Designing a minibinder against pyruvate/ketoisovalerate oxidoreductase from Hippea

Target sequence: MKIVILGVGGMGAISLSKTIASMAISKGLSVKSSEIHGMAKKGGLVEIQMKVGEGLNGVVLQGEADFVIVLDERYREYGFAFLKKEGRLLMAEANVREQIAKEFGDVKFVSSYILGLFVKLGDVFIKDDALEVLRNFKDADKNLMAFGRGLK

Starting binder: MTREEKREALRKEMYEVLRELFKKGASKTALLVKGNEIYDDPESEDGTFYLPMNDVFEIFAEVYKELQEE

The two are predicted to dock like this:
Amino acid sequence: MKIVILGVGGMGAISLSKTIASMAISKGLSVKSSEIHGMAKKGGLVEIQMKVGEGLNGVVLQGEADFVIVLDERYREYGFAFLKKEGRLLMAEANVREQIAKEFGDVKFVSSYILGLFVKLGDVFIKDDALEVLRNFKDADKNLMAFGRGLK
Amino acid sequence: MTREEKREALRKEMYEVLRELFKKGASKTALLVKGNEIYDDPESEDGTFYLPMNDVFEIFAEVYKELQEE
């Protein structure tokens, strides 16, 4: 499974990628990643390419991704270029990001909302895979609530 | 710090922290989540202990194997 995660610094793109990787590792699946975030601290692109259960490296080429996850709509068109035919794009829209920031006190919880959307697709991961990881977070209650919102 | 120096520093710290949790019967998933928390916040400005995700999970696999063999 080939995944590309696109966001900007502070949106939880790296946290989301670690969570997906942790779910995979907990299931005995391999994970390889390739990460670009040197200019991310003030709204620059954070790009994470991941292979779950396959490959010797984390490089995902244009047109190869099974999933593209976009945490900032600025990068929707860039993200679309990574999708394979029949690939699926998930996006956190600005209004949802704002609602989560207001309700939970930090926009970082958008990552667990998007995880809910991702798990809802029902491919490699199921609800319990995410619950096993999220319940161990120090902010588990907020992350579980945001995840539940994405699952709906 | 070089990448190898960062890797060794993370390995040492991860082993020390996870060993106590492992003795208390923490699950592999609980240890993995804790291991991810040990190194710098990925959104940190200075990124002092930043390592690529592949390095972090390789180190975790090595540490977890050591803990199982004790």

All structures and binding effects described here come from computer prediction, not from laboratory measurement.

Problem: The template, meaning the best design so far, is at first the starting binder. Its loop residue S27 has no steady contact with the target. What does mutating S to T at position 27 do?

Solution: The mutation is predicted to be neutral, so the template stays. T27 only grazes target E132, while binder Y39 leaves target K18 and binder Y50 loses its hydrogen bond to target H37. The added methyl group probably finds little to grip.

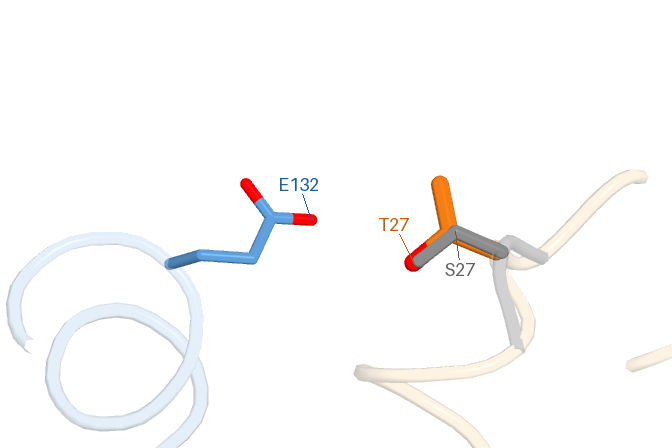
S to T at position 27 near target E132, with the old side chain gray, the new one orange and target residues blue. These views use one predicted model apiece and draw its polar contacts as dashes; the discussion ignores those that don't recur across predictions.

Problem: L32, in the binder's second helix, rests against target S22 and I25. How does L to P at position 32 fare?

Solution: It is predicted to weaken binding greatly and is dropped. No reliable bound arrangement emerges. Proline cannot donate a backbone hydrogen bond, so it probably distorts the helix as well as removing leucine's nonpolar surface.

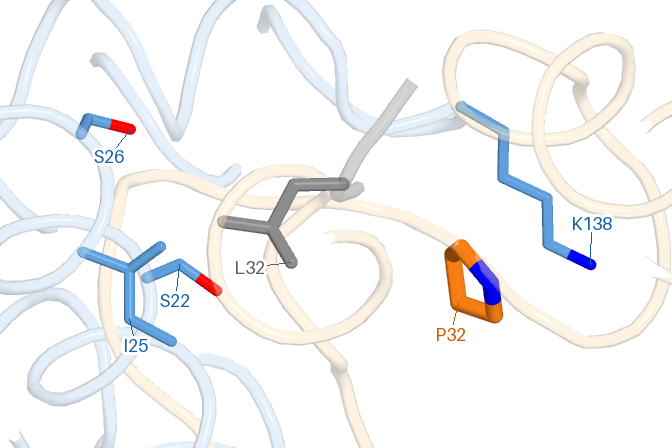
L to P at position 32, overlaid on the template's pose, with target S22, I25, S26 and K138.

Problem: P42, also in the second helix, lies against target I14. What follows from P to M at position 42?

Solution: Affinity is expected to be greatly enhanced, and this design becomes the template. M42 itself has no steady target contact. Binder E37 now meets target K138, while binder V33 loses touch with target V133, and the Y39 contact and Y50 hydrogen bond again disappear. These changes do not explain the gain, though removing proline may let the backbone settle more favorably.

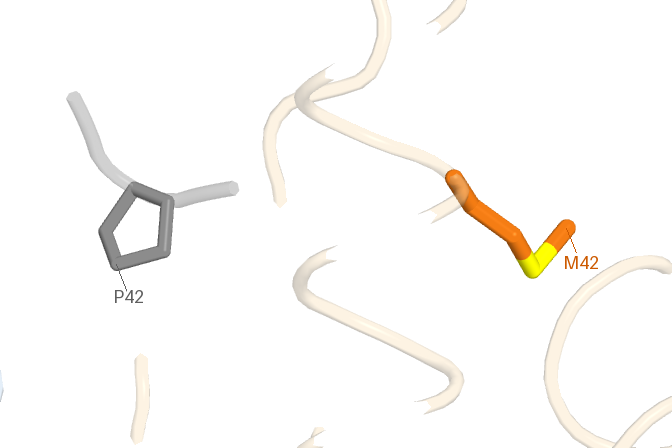
P to M at position 42, with the old binder overlaid on the new pose.

Problem: V56, in the third helix, makes no lasting contact with the target. Does V to T at position 56 matter?

Solution: The mutation is predicted to be beneficial and joins M42 in the template. T56 also stays off the target, but binder M53 now reaches target I48 and binder F57 reaches target V31, while binder E58 loses its salt bridge to target K32. A small shift of the helix may seat its hydrophobic side chains better.

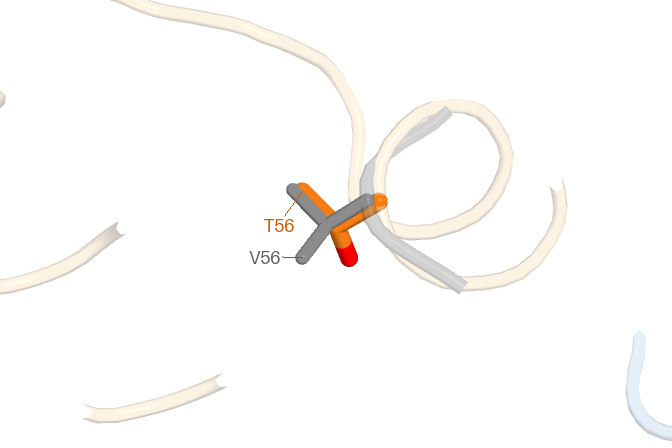
V to T at position 56, with no target residue close enough to show.

Problem: In the template, binder D40 forms a salt bridge with target K18. What happens with D to Y at position 40?

Solution: This design is predicted to weaken binding sharply and is discarded. Y40 finds no steady partner, and binder M53 and F57 lose their contacts with target I48 and V31. An uncharged ring probably cannot replace the carboxylate's attraction to lysine.

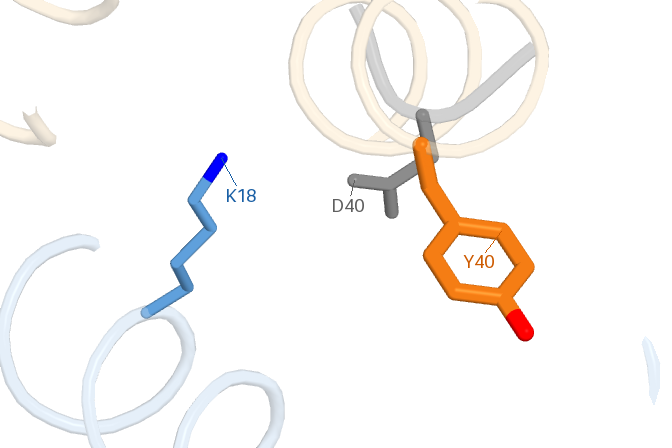
D to Y at position 40, beside target K18.

Problem: T29, in the binder's second helix, hydrogen bonds to target S26 and touches target E132 and V133. What is the effect of T to S at position 29?

Solution: Reduced affinity is expected, so T29 stays. Serine keeps the hydrogen bond and the E132 contact but loses V133, and binder F57 slips off target V31. Threonine seems to do double duty, bonding through its hydroxyl and packing through its methyl.

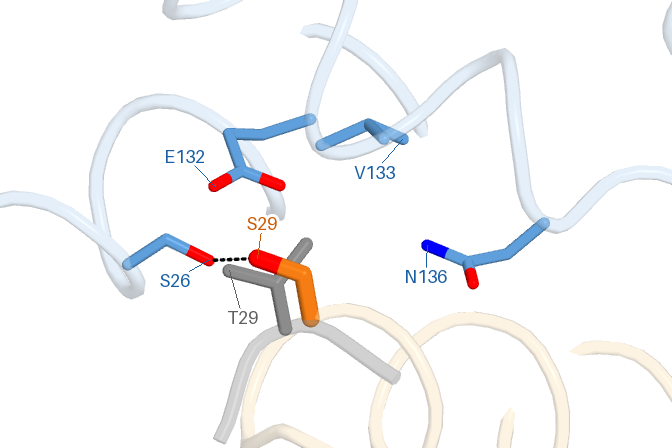
T to S at position 29, among target S26, E132, V133 and N136.

Problem: Binder K28 only brushes target I25. How does reversing its charge, K to E at position 28, turn out?

Solution: The mutation is predicted to be deleterious and is not kept. E28 has no steady target contact, and binder F57 loses target V31. Lysine's longer hydrocarbon stem may suit the nearby isoleucine better, though so faint a contact is thin evidence.

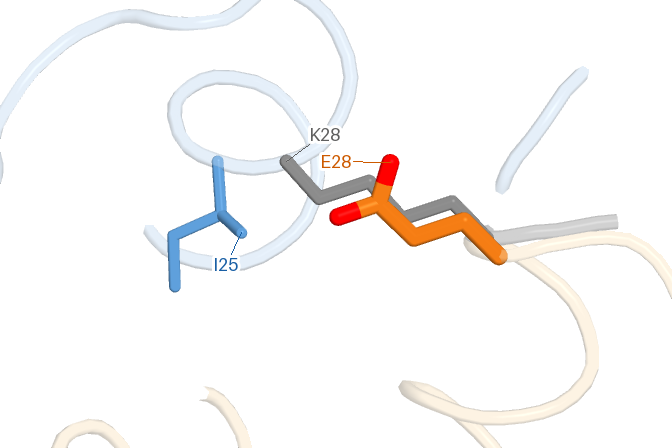
K to E at position 28, near target I25.

Problem: Binder L32 still sits against target S22 and I25. What does L to K at position 32 bring?

Solution: A large reduction in affinity is expected, and leucine stays. K32 of the binder touches the same residues, and binder K28 and F60 even gain contact with target I25. The likely cost is placing a charge in a partly buried, largely nonpolar site, which extra contacts do not repay.

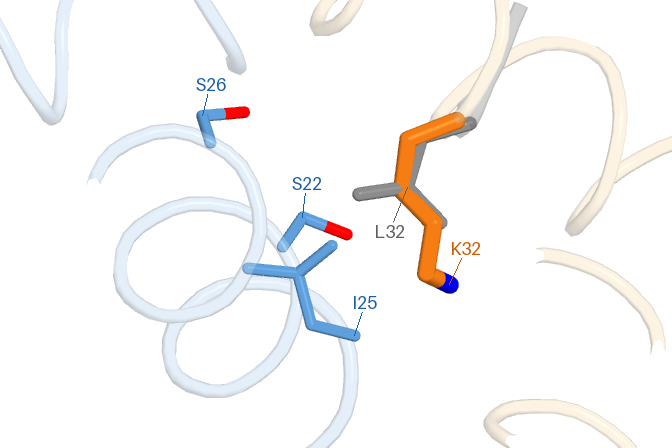
L to K at position 32, with target S22, I25 and S26.

Problem: What if that leucine, against target S22 and I25, gives way to another nonpolar residue, L to M at position 32?

Solution: This is predicted to weaken binding, though less than proline or lysine, and is set aside. M32 keeps the same partners, so the contacts alone do not explain the loss. Leucine's branched shape may fit better than a flexible, unbranched chain.

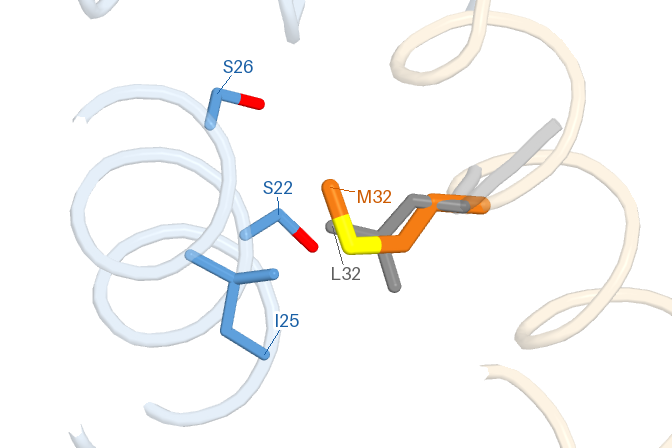
L to M at position 32, with target S22, I25 and S26.

Problem: E13, in the binder's first helix, has no steady target contact. What comes of E to K at position 13?

Solution: Binding is predicted to be essentially unchanged, and the template is retained. K13 also stays clear of the target, probably too far away for its charge to matter.

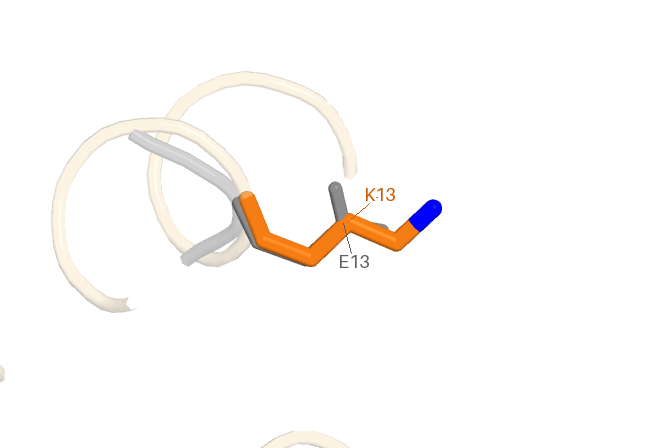
E to K at position 13, with no target residue close enough to show.

Problem: N36, in the binder's second helix, hydrogen bonds to target S22. How does N to D at position 36 perform?

Solution: It is expected to reduce affinity and is not adopted. D36 lies against target K18 and forms a salt bridge with it, but the bond to S22 is gone. Since binder D40 already pairs with K18 in the template, another carboxylate may add less than the neutral amide provides.

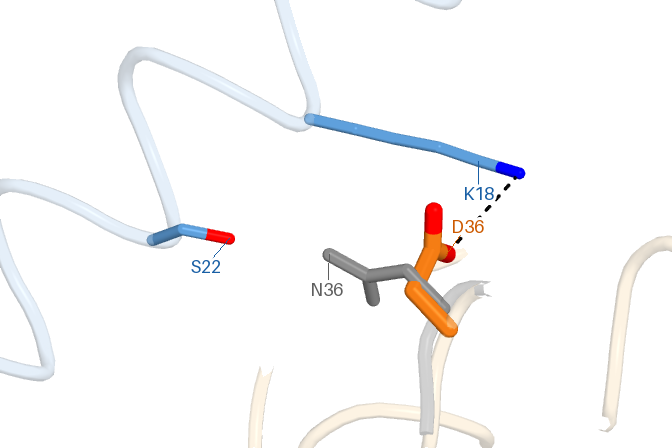
N to D at position 36, with target K18 and S22.

Problem: N54, in the binder's third helix, touches target K32 and S33 on a strand, hydrogen bonding to both the backbone and side chain of S33. What does N to Y at position 54 do?

Solution: The prediction is that it weakens binding, so N54 remains. Y54 touches and hydrogen bonds to target K32 but gives up S33, and binder F57 loses target V31. The ring is probably too long to bond where the short amide does.

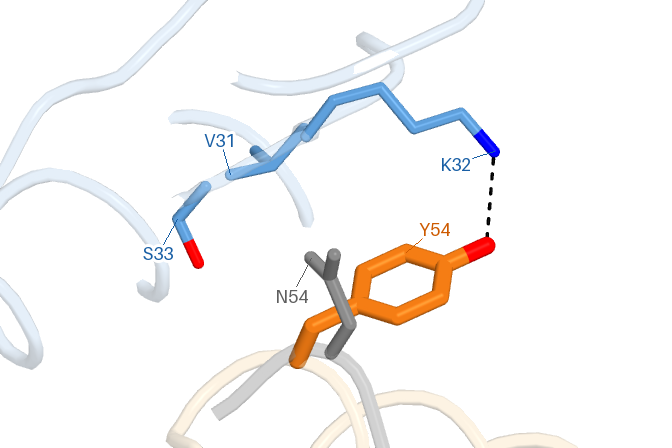
N to Y at position 54, with target V31, K32 and S33.

Problem: With binder N54 bonded to target S33 and touching target K32, what is the result of N to E at position 54?

Solution: This mutation is also predicted to be deleterious and is dropped. E54 rests against target K32 without forming a salt bridge, and the S33 bonds vanish, as do the binder's contacts with target I48 and V31. Glutamate is longer than asparagine and cannot donate a side-chain hydrogen bond, which may explain the mismatch.

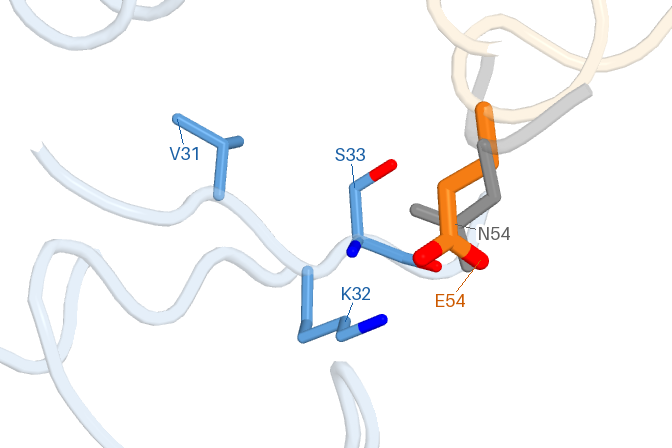
N to E at position 54, with target V31, K32 and S33.

Problem: Binder D40 pairs with target K18. How does D to W at position 40 compare with the template?

Solution: It is expected to reduce affinity, less severely than tyrosine, and D40 stays. W40 has no steady target contact. Binder T29 gains packing against target S26, and binder F57 gains target K18 while losing V31. Both aromatic replacements forfeit the salt bridge, the likely shared cause.

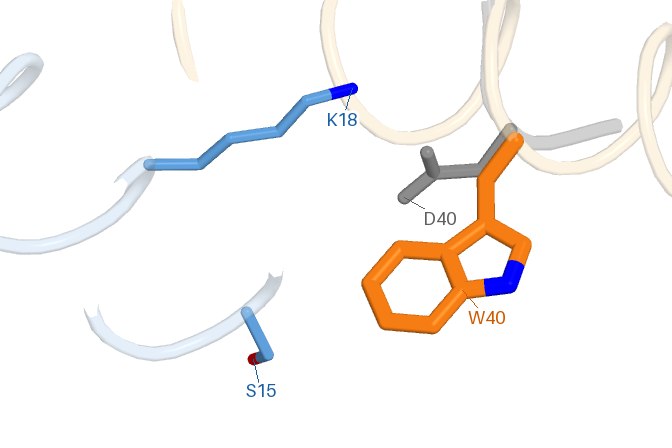
D to W at position 40, with target S15 and K18.

Problem: A30, in the binder's second helix, just grazes target N136. What happens with A to L at position 30?

Solution: Binding is predicted to weaken, so alanine is retained. L30 does press against target N136, but binder F57 loses target V31. A bulky nonpolar group probably gains little from a polar amide and may nudge the binder out of place.

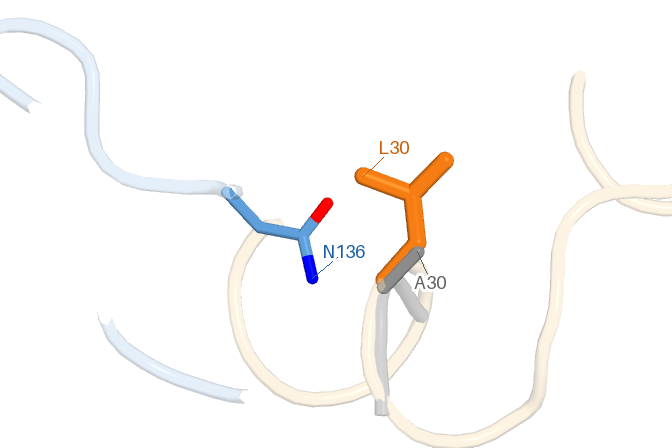
A to L at position 30, beside target N136.

Problem: Binder N54 touches target K32 and bonds to the backbone and side chain of target S33. What about N to T at position 54?

Solution: The mutation is predicted to be deleterious, and the template stands. T54 keeps only the bond to the S33 backbone, and binder F57 loses target V31. None of the replacements reproduces asparagine's bonding, suggesting that both its length and its amide matter.

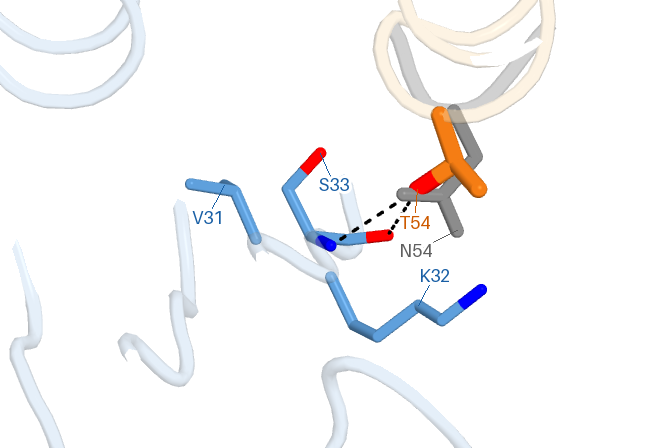
N to T at position 54, with target V31, K32 and S33.

Problem: E58, in the binder's third helix, now makes only faint contact with target K32. What does E to D at position 58 change?

Solution: The effect is predicted to be neutral, and E58 stays. D58 is just as loosely associated with target K32, so shortening the side chain probably sacrifices little.

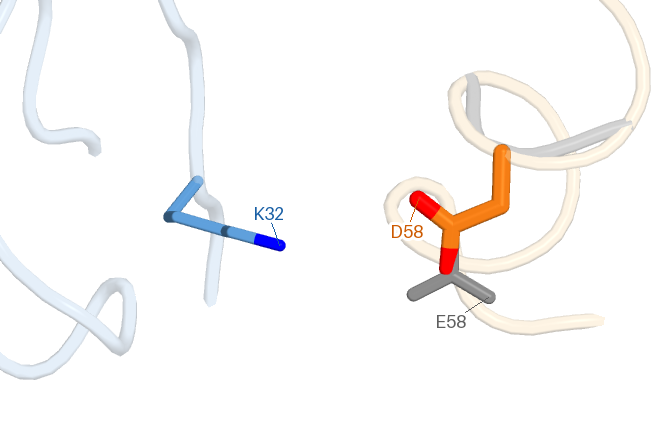
E to D at position 58, near target K32.

Problem: In the template, V33 of the binder's second helix nestles against target V133, N136 and F137. How does V to F at position 33 fare?

Solution: It is expected to reduce affinity greatly and is discarded. F33 touches the same residues, while binder F57 loses target V31. The site probably has room for valine but not for a ring, which could push the proteins apart.

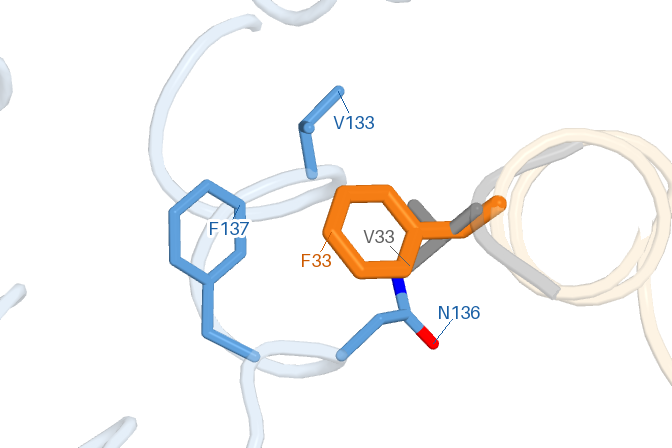
V to F at position 33, with target V133, N136 and F137.

Problem: E37, in the binder's second helix, lies against target K138. What follows from E to L at position 37?

Solution: The mutation is predicted to weaken binding and is not kept. L37 has no steady target contact, and binder F57 again loses target V31. Glutamate probably benefits from the lysine's positive charge, even without a defined salt bridge.

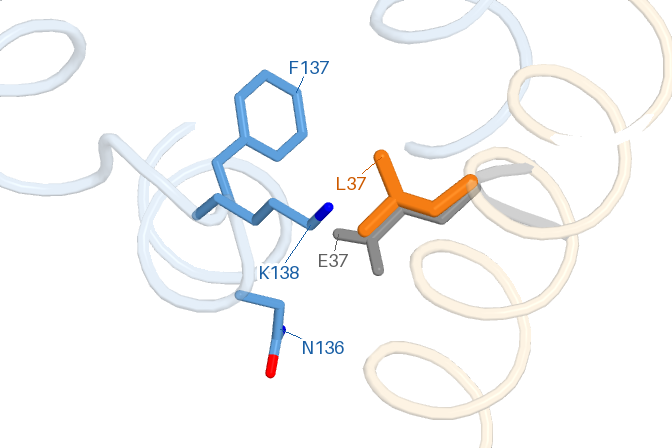
E to L at position 37, with target N136, F137 and K138.

The best design overall carries P to M at position 42 and V to T at position 56. It has a confidently modelled interface and is predicted to bind far more strongly than the starting binder, although neither new side chain steadily touches the target.

Final binder: MTREEKREALRKEMYEVLRELFKKGASKTALLVKGNEIYDDMESEDGTFYLPMNDTFEIFAEVYKELQEE

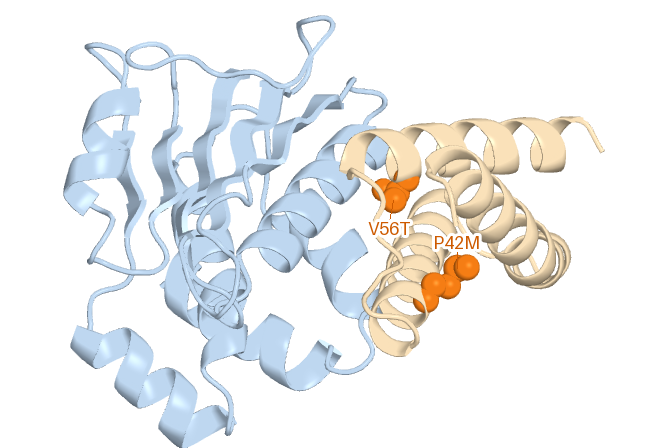
The final complex, with the target pale blue, the binder pale orange and the mutated side chains as orange spheres.

Along the binder's second helix, the predictions favor closely fitted side chains: threonine at 29 for target S26 and V133, leucine at 32 for target S22 and I25, and compact valine at 33 for target V133, N136 and F137. They also favor a neutral amide at 36 for target S22, acidic residues at 37 and 40 for target K138 and K18, and lysine over glutamate at 28.

In the third helix, they favor asparagine at 54 for bonding to target S33. Binder M53 covers target S17, K18, E35 and I48, binder F57 covers target A21, I25 and V31, and loop residue Y50 hydrogen bonds to target E35, though these binder positions are untested. Methionine at 42 and threonine at 56 seem to help indirectly, while positions 13, 27 and 58 tolerate the mutations tried.

The predictions argue against proline at 32 or 42, a positive charge at 32, extra bulk at 30 or 33, and nonpolar or aromatic replacements for the acids facing the target's lysines. They also disfavor trading the hydrogen bonds to target S22 and S33 for new contacts with neighboring lysines.